How does a small protein grip a surface that mixes oily and charged side chains? The site on this RimI-like acetyltransferase from Actinomycetes is mostly helical, with leucines lying close to an arginine, a histidine and acidic residues. A binder must cover the nonpolar parts while leaving the polar groups access to partners or water.

Target sequence: MDADVAIVPMGLGHLRQVLDLGHQVFDTGTKPYTSWSLTSVAEHLDSPDNACWVALDSDRVVGFVLGSMEFELRDDWGYLEWIAVAPDMQGHGIAGRLVEACSAALFARGARRIVTDVESSNTASATLMTRRGFHPAATVTLFVRPNPNDPDAADDAALPPIAPGTKRDLIRRGRLAGDGRGTR

Starting sequence of the 69-residue minibinder: MKRFNSRRLSKEDVEEILEIVRERGDDLEGQIIILKKLKNASDDEEILEIIEEVLEEFLEKFEEEKKRR

Predicted starting complex, target first:
């Protein structure tokens, strides 16, 4: 297997490949309140204290991690929010290296703990996080009430549940950029 | 290379990032953030003029969306 994969800080030159890889890996098309977007990446890059890394196989981004010091306005918690590895490069330890680079950066920035949220059905990510020293801490169930007067909403009962700990994505999708940042 | 791993963006890099920004038409917040970062990472006068023109376009769209809510 190719041991030449390098873990480097993410820059603007990696933007297209990070966006495309997230599109390939994240199942956000069936969860209308959780989306992989340009703003998802841009907000992480905007922070001077970000913990964003890419895994490079030559010029190809084969993995990334997006972390920040912004979890529910707690200034001593790190948040590992997005992590992906290209399907053809999984099983080679790349995700673990990304978690360690992100974690080291967040701890160096004063995080006393790092939070990550994993869907209960995502056994691979849960195994990865356990191996990297994360422990289960809480489980959140999001309850949904479809509008009974909307036939399309009544048929949405089969949608998969929202991943635990994803409240920040729901809140941030309602925020405006620029001078309108008075509200969460 | 120093700890800071950024390097000067080529004109091709800038054009690619501008293309990415235009492709994400419903994501004005992210578009503006990336354009501002691109402006700050560029030092070529011709490239900066292009970035500023594009940024002004998206800032106008943002102000129009604020008026419509």
């Amino acid at each position: 297997m190719d041991a030449d994969v390098a873990i480097v800080p993410m820059g603007l030159g990696h933007l297209r490949q990070v966006l495309d890889l997230g599109h390939q890996v994240f199942d956000t098309g069936t969860k209308p309140y959780t989306s992989w977007s340009l703003t998802s990446v841009a907000e992480h890059l905007d922070s001077p204290d970000n913990a964003c890394w890419v895994a490079l196989d030559s010029d190809r981004v084969v993995g990334f991690v997006l972390g920040s010091m912004e979890f529910e306005l707690r200034d001593d918690w790190g948040y590992l929010e997005w992590i992906a590895v290209a399907p053809d490069m999984q099983g080679h330890g790349i995700a673990g290296r990304l978690v360690e680079a992100c974690s080291a950066a967040l701890f160096a920035r004063g995080a006393r703990r790092i939070v990550t949220d994993v869907e209960s059905s995502n056994t691979a990510s849960a195994t990865l996080m356990t191996r990297r020293g994360f422990h289960p801490a809480a489980t959140v169930t999001l309850f949904v009430r479809p509008n009974p007067n909307d036939p399309d909403a009544a048929d949405d009962a089969a949608l998969p549940p929202i991943a635990p700990g994803t409240k920040r994505d729901l809140i941030r999708r309602g925020r405006l950029a620029g001078d309108g940042r008075g509200t969460r | 290379m120093k700890r800071f791993n950024s390097r000067r963006l080529s004109k091709e890099d800038v054009e690619e990032i501008l293309e990415i920004v235009r492709e994400r038409g419903d994501d004005l917040e992210g578009q503006i953030i990336i354009l501002k970062k691109l402006k700050n990472a560029s030092d070529d006068e011709e490239i900066l003029e292009i970035i500023e023109e594009v940024l002004e376009e998206f800032l106008e769209k943002f102000e129009e969306e604020k008026k419509r809510r």

All structures and binding outcomes here come from computed models of the complex, not from measurement. Each trial changes the binder and is compared with the baseline, the best design so far.

## Trial 1

What does Ile34Leu/Ala41Pro, in the binder's second helix, do?

Result: Predicted binding is much weaker. In the baseline, Ile34 nestles among target Leu12, Leu15, Leu38 and Ala42, while Ala41 has no lasting contact. The variant cannot be placed reliably on the target. Leucine branches differently from isoleucine and proline disrupts helices, so either could be responsible.

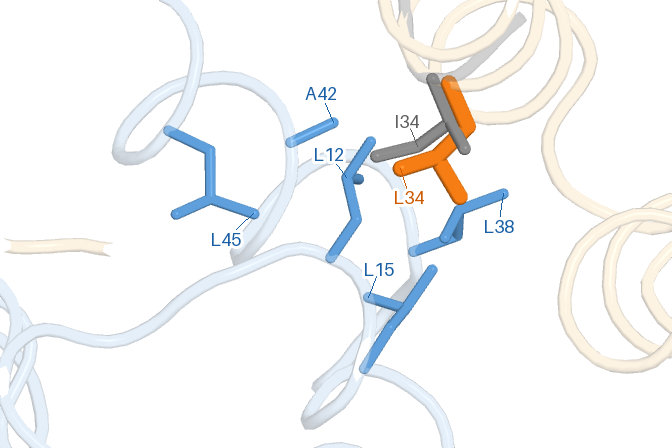
Ile34Leu, laid onto the earlier pose, near target Leu12, Leu15, Leu38 and Ala42, with the old side chain gray, the new one orange and target residues blue. These views use one predicted model apiece and draw its polar contacts as dashes; a bond that most other predictions lack is treated as absent in the text.

## Trial 2

What about Ile34Leu on its own?

Result: This change is predicted to be very harmful, again leaving no dependable binding pose. Proline is therefore not needed for the loss. Since leucine matches isoleucine in size and oiliness, the target's leucine cluster appears to be selective about shape.

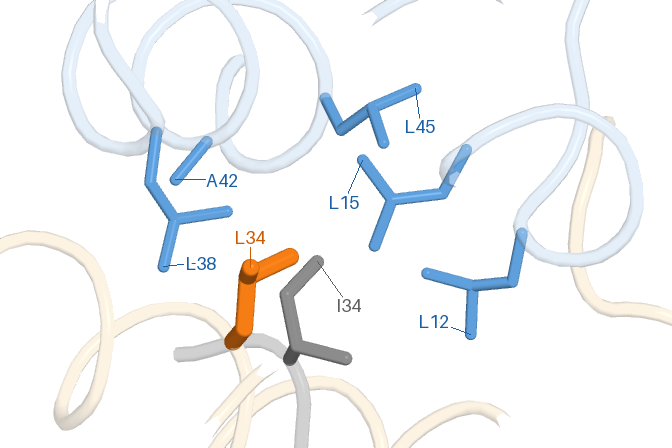
Ile34Leu beside target Leu12, Leu15, Leu38 and Ala42.

## Trial 3

How does Glu29Ser/Phe62Thr, in the second and third helices, fare?

Result: It scores far below the baseline, with no convincing pose. Binder Glu29 sits near the like-charged target Glu43, so removing its charge should ease repulsion. Phe62 has no regular target contact, but replacing it with a small polar residue may undermine the binder's fold. The two effects are not separated.

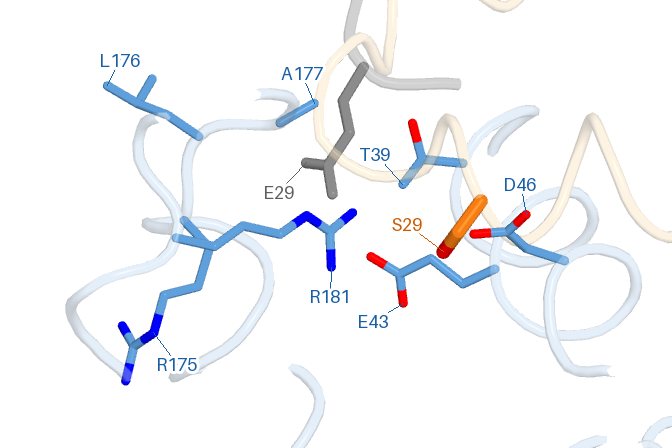
Glu29Ser, laid onto the earlier pose, near target Thr39, Glu43 and Asp46.

## Trial 4

What follows from Arg24Phe/Ile33Val, in the loop after the first helix and in the second helix?

Result: The pair is predicted to destabilize the complex, and its pose is uncertain. Binder Arg24 originally leans on target Leu38, and Ile33 on target Ala42 and Asp46. Phenylalanine gives up arginine's polar groups, while valine shortens a packing side chain; either might matter.

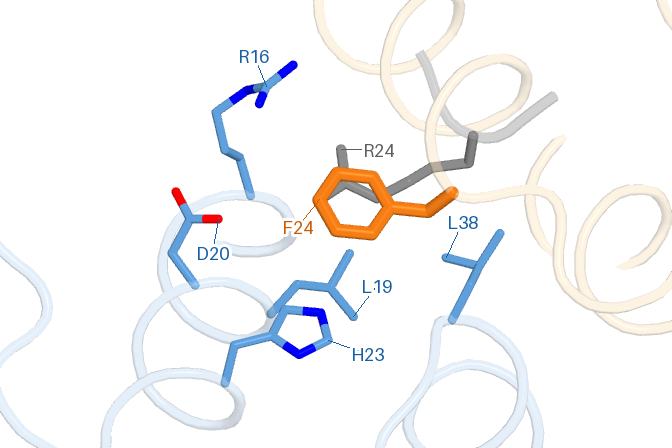
Arg24Phe near target Leu19, His23 and Leu38.

## Trial 5

What is the effect of Asn5Leu/Arg24Tyr, both in binder loops?

Result: Predicted binding is stronger, and this design becomes the baseline. The binder shifts, and Tyr24 keeps arginine's contact with target Leu38 while adding packing on Leu19 and a hydrogen bond to His23. A ring with a hydroxyl suits this border between oily and polar surface. Asn5 only grazes target Pro9 and Leu5 has no persistent contact, so tyrosine is the likelier contributor, though it is not tested alone.

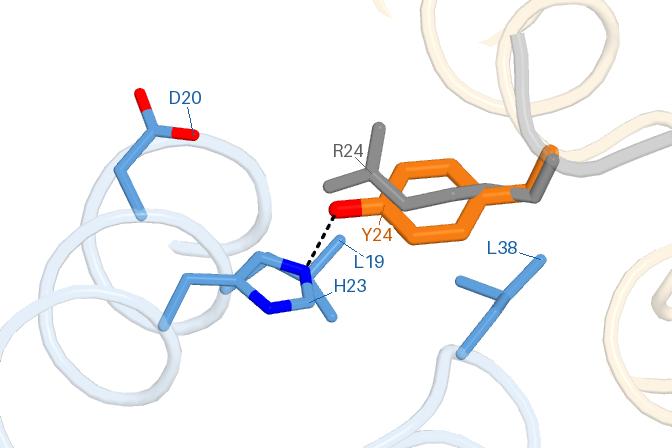
Arg24Tyr beside target Leu19, His23 and Leu38.

## Trial 6

How does the second helix respond to Ile34Phe/Lys37Leu?

Result: The combination is predicted to be strongly deleterious. In a shifted pose, Phe34 retains target Leu15, Leu38 and Ala42 but loses Leu12. Binder Lys37 lies against target Leu45 and Asp46 and hydrogen-bonds to the Leu45 backbone, whereas Leu37 merely brushes Ala42. Binder Gln31 also leaves target Leu38. The bulky ring may displace the helix, but this trial cannot apportion the loss.

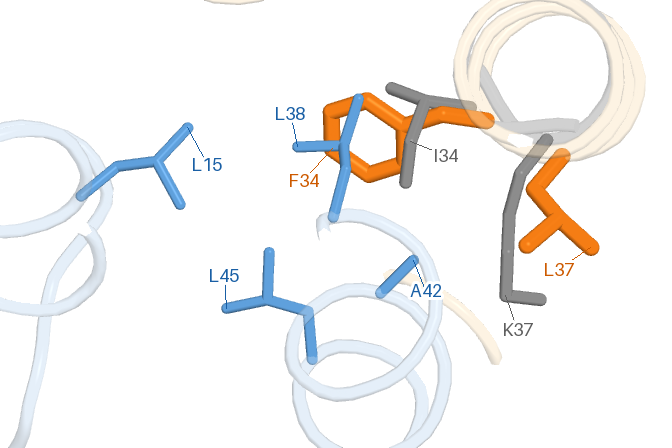
Ile34Phe/Lys37Leu near target Leu15, Leu38, Ala42 and Leu45, with the old binder laid onto the new pose.

## Trial 7

What does Glu23Thr do in the first helix?

Result: It scores below the baseline. Binder Glu23 forms a salt bridge with target Arg16, while the short, neutral threonine has no consistent contact. Binder Glu16 gains packing on that arginine as the pose moves, but this apparently cannot replace the lost charge pair.

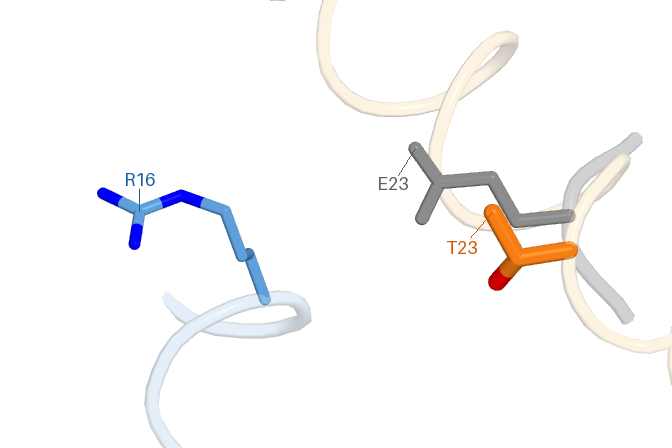
Glu23Thr near target Arg16.

## Trial 8

What happens with Leu38Ala in the binder's second helix?

Result: Predicted binding weakens. Binder Leu38 rests on target Leu12, which alanine scarcely reaches. The pose shifts and binder Ile34 also loses Leu12, although Tyr24 gains packing on target His23. Leaving Leu12 less covered is the probable cost.

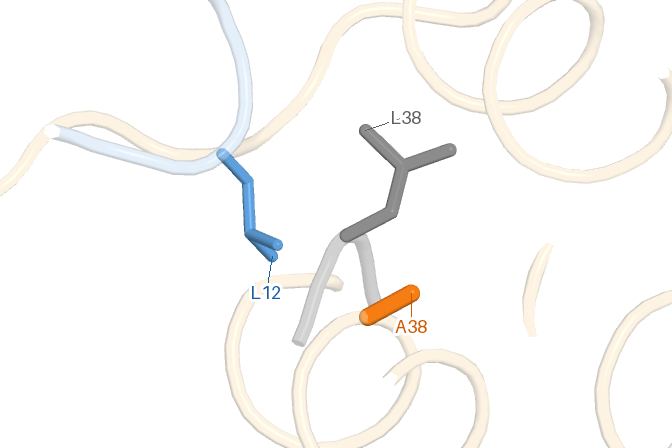
Leu38Ala near target Leu12.

## Trial 9

And Ile33Thr/Leu38Lys, along the same helix?

Result: These changes are predicted to be very harmful, and no reliable pose emerges. In the baseline, Ile33 covers target Ala42 and Asp46, and binder Leu38 covers target Leu12. Putting polar groups at both positions plausibly spoils the helix's nonpolar face, though their individual shares are unknown.

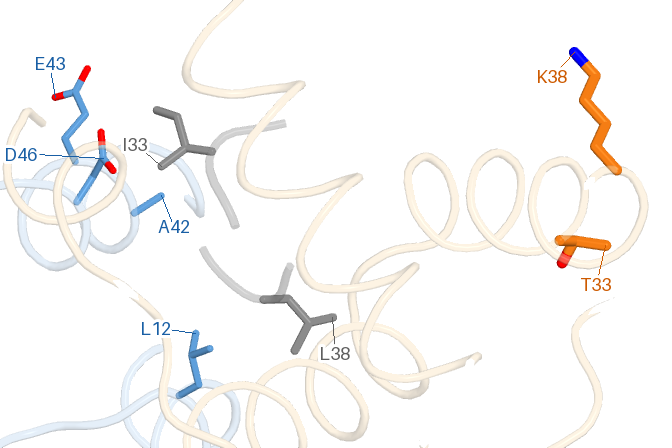
Ile33Thr/Leu38Lys, laid onto the earlier pose, near target Leu12, Ala42 and Asp46.

## Trial 10

What does Lys37Leu do by itself in the second helix?

Result: It is predicted to stabilize the complex and is carried forward. Leucine gives up the hydrogen bond to the target Leu45 backbone, keeps packing on Leu45 and Asp46, and reaches Leu12. Nonpolar coverage seems worth more here than that bond.

As the pose adjusts, binder Leu9 meets target Leu12, Glu16 packs against target Arg16, and Glu19 forms a salt bridge with it. Binder Gln31 loses target Leu38, and Ile34 loses Leu12. The outcome also points to Phe34, alone or alongside Leu37, as the problem in trial 6.

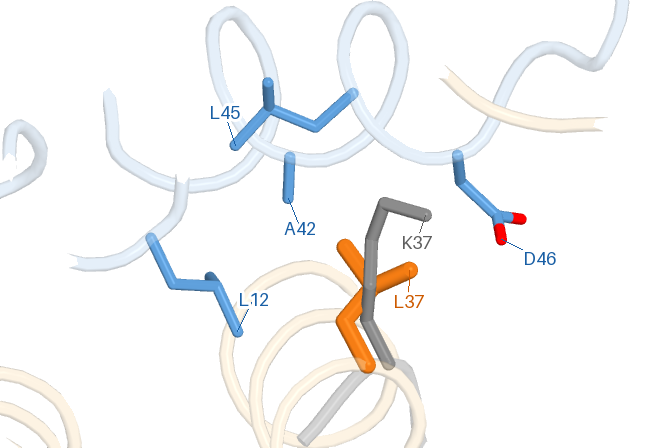
Lys37Leu among target Leu12, Ala42, Leu45 and Asp46.

## Trial 11

How does Glu16Phe, in the first helix, compare?

Result: Predicted binding is far weaker. Phenylalanine still lies against target Arg16 but cannot form glutamate's salt bridge, and the shifted pose breaks the bridge from binder Glu19 too. Packing alone appears to be a poor substitute for charge pairing with this arginine.

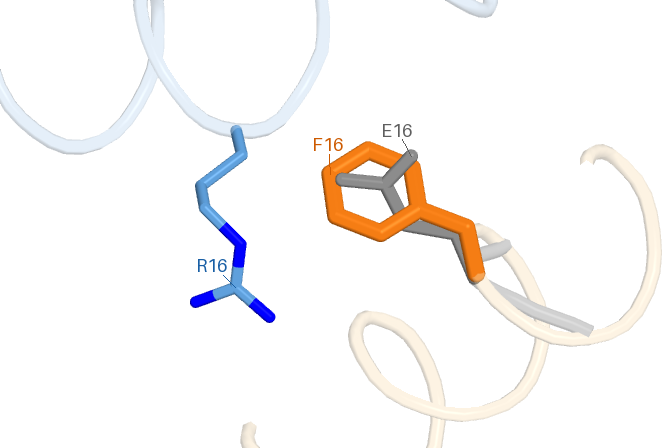
Glu16Phe beside target Arg16, with the old binder laid onto the new pose.

## Trial 12

What comes of Leu37Arg in the second helix?

Result: The variant scores far below the baseline. Arginine keeps target Leu12 and Leu45 and restores the hydrogen bond to the Leu45 backbone, but loses packing on Asp46. Binder Gln31 regains target Leu38. These contacts hardly explain so large a drop; placing a charge against leucines may be costly, which would also fit leucine outscoring lysine.

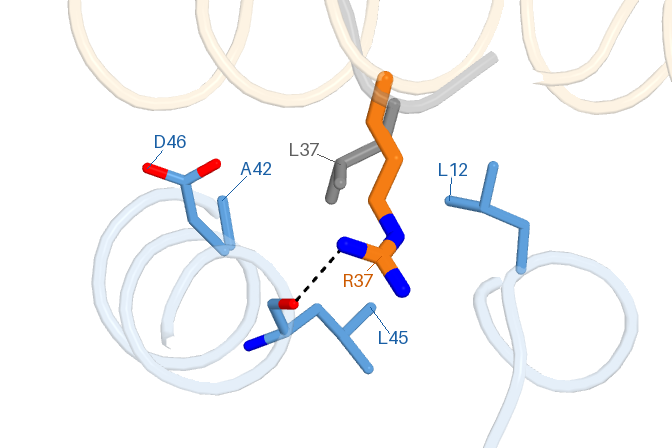
Leu37Arg among target Leu12, Leu45 and Asp46.

## Trial 13

What does Glu16Asp/Ile20Thr do to the first helix?

Result: The pair is predicted to be beneficial and enters the baseline. Asp16 preserves the packing and salt bridge with target Arg16 on a shorter side chain. Thr20 keeps isoleucine's contacts with target Leu15 and Arg16 and adds a hydrogen bond to the arginine. With the pose shifted, binder Tyr24 packs on target His23, Gln31 on Leu38, and Ile34 on Leu12. Smaller side chains may let the binder seat better, but neither change can claim the gain alone.

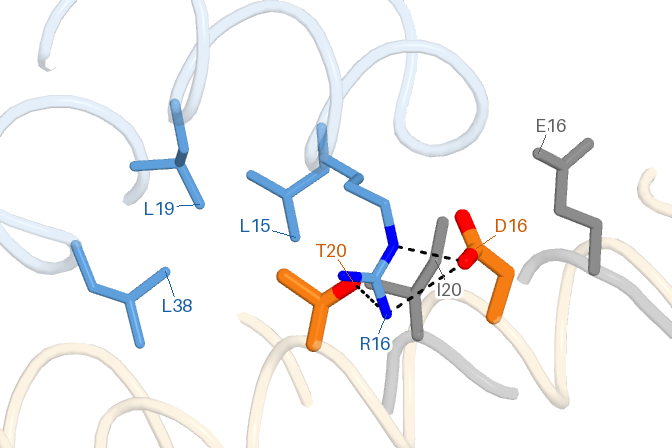
Glu16Asp/Ile20Thr near target Leu15, Arg16 and Leu19.

## Trial 14

How does the charge reversal Glu29Lys, in the second helix, turn out?

Result: It is predicted to be neutral and is not kept. Glutamate only skims target Thr39, whereas lysine packs against it and forms a salt bridge with Glu43. The pose moves, however, and binder Ile34 loses target Leu38. That loss may offset the gain, or the bridge may be worth little in competition with water.

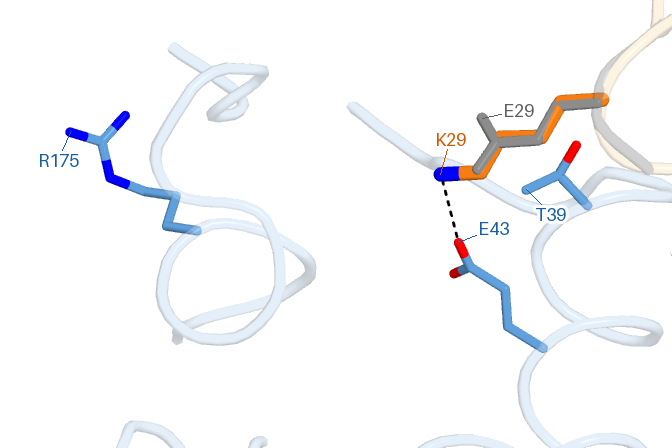
Glu29Lys near target Thr39 and Glu43.

## Trial 15

What about Met1Glu/Thr20Val, at the binder's amino terminus and in its first helix?

Result: Predicted binding is about the same, so the baseline stands. Neither residue at position 1 holds a contact with the target. Val20, similar in shape to threonine, retains target Leu15 and Arg16 in an adjusted pose but lacks the hydrogen bond. This suggests that a compact shape matters more at position 20 than the hydroxyl does.

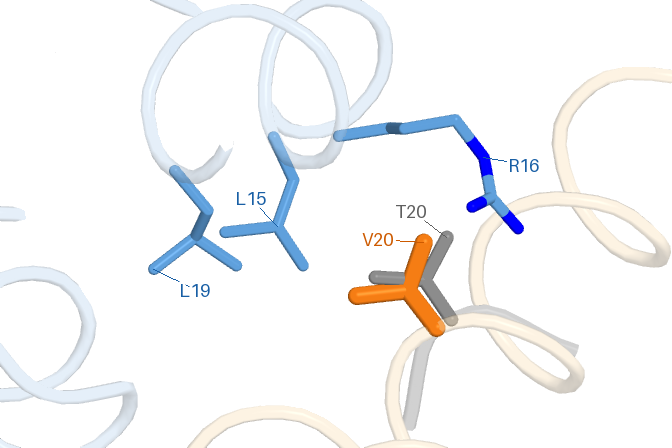
Thr20Val beside target Leu15, Arg16 and Leu19.

## Trial 16

What is the outcome of Leu9Ile/Leu38Phe, in the binder's opening loop and second helix?

Result: These changes are predicted to be deleterious. Both original leucines touch target Leu12. Phe38 maintains that contact, but Ile9 loses it. Reduced coverage of Leu12 is a reasonable explanation, although a poorer fit of the ring cannot be excluded.

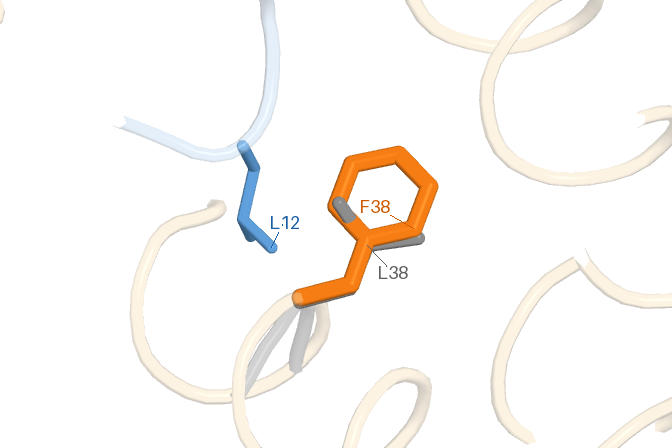
Leu38Phe beside target Leu12.

## Trial 17

What does Glu19Ser/Glu29Lys, spanning the first two helices, do?

Result: The pair is predicted to be harmless but no improvement, and it is not adopted. Ser19 replaces a salt bridge to target Arg16 with a hydrogen bond. In the shifted pose, Lys29 again goes beyond glutamate's glancing contact, packing on target Thr39 and pairing with Glu43. Since Glu29Lys alone is neutral, the charge at position 19 seems dispensable while a polar contact remains.

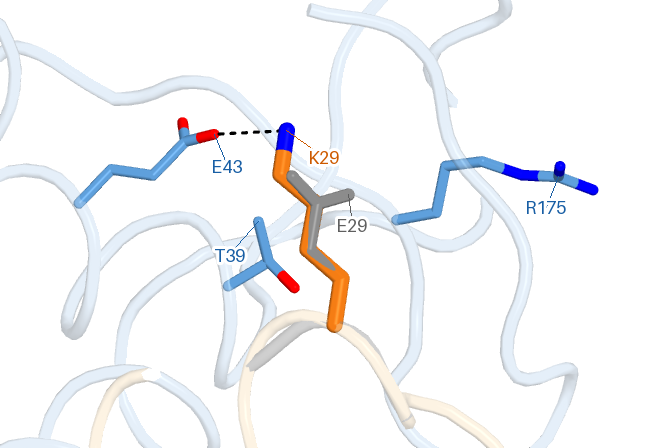
Glu29Lys near target Thr39 and Glu43.

## The resulting design

The best design is that of trial 13, carrying Asn5Leu/Glu16Asp/Ile20Thr/Arg24Tyr/Lys37Leu. It scores far above the start, and its interface is modelled with confidence.

Final sequence: MKRFLSRRLSKEDVEDILETVREYGDDLEGQIIILKLLKNASDDEEILEIIEEVLEEFLEKFEEEKKRR

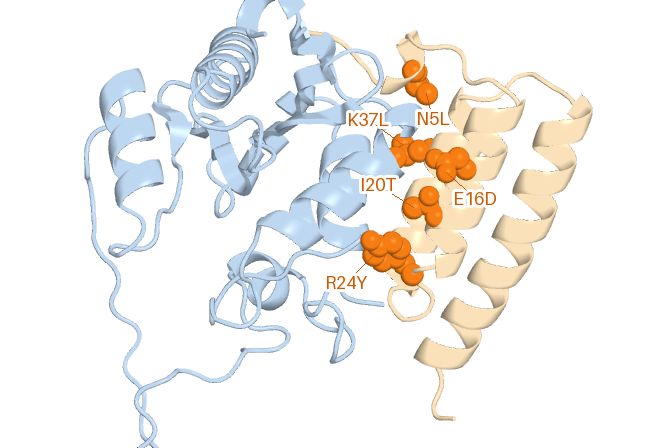
The final complex, with the target pale blue, the binder pale orange and side chains that differ from the start as orange spheres.

## What does this target want from a binder?

The predictions favor a closely fitted nonpolar face over the target's leucines. Binder Ile34 sits among target Leu12, Leu15, Leu38 and Ala42, while binder Leu9, Ile17, Leu37 and Leu38 surround target Leu12. Binder Ile33 extends this face toward target Ala42 and Asp46.

Around target Arg16, the models favor acidic residues at binder positions 16 and 23, tolerate serine at 19, and accept compact threonine or valine at 20. Tyrosine at 24 suits the patch formed by target Leu19, His23 and Leu38. Binder Asp27 hydrogen-bonds to the backbone of target Leu38 and Thr39, and Gly30 to Thr39, though neither is varied here.

The predictions argue against reshaping Ile34 to leucine or phenylalanine, placing a positive charge at binder position 37, trimming binder Leu38, or removing the acids at 16 and 23. An added polar contact is not enough in itself: the salt bridge from Lys29 to target Glu43 brings no predicted gain.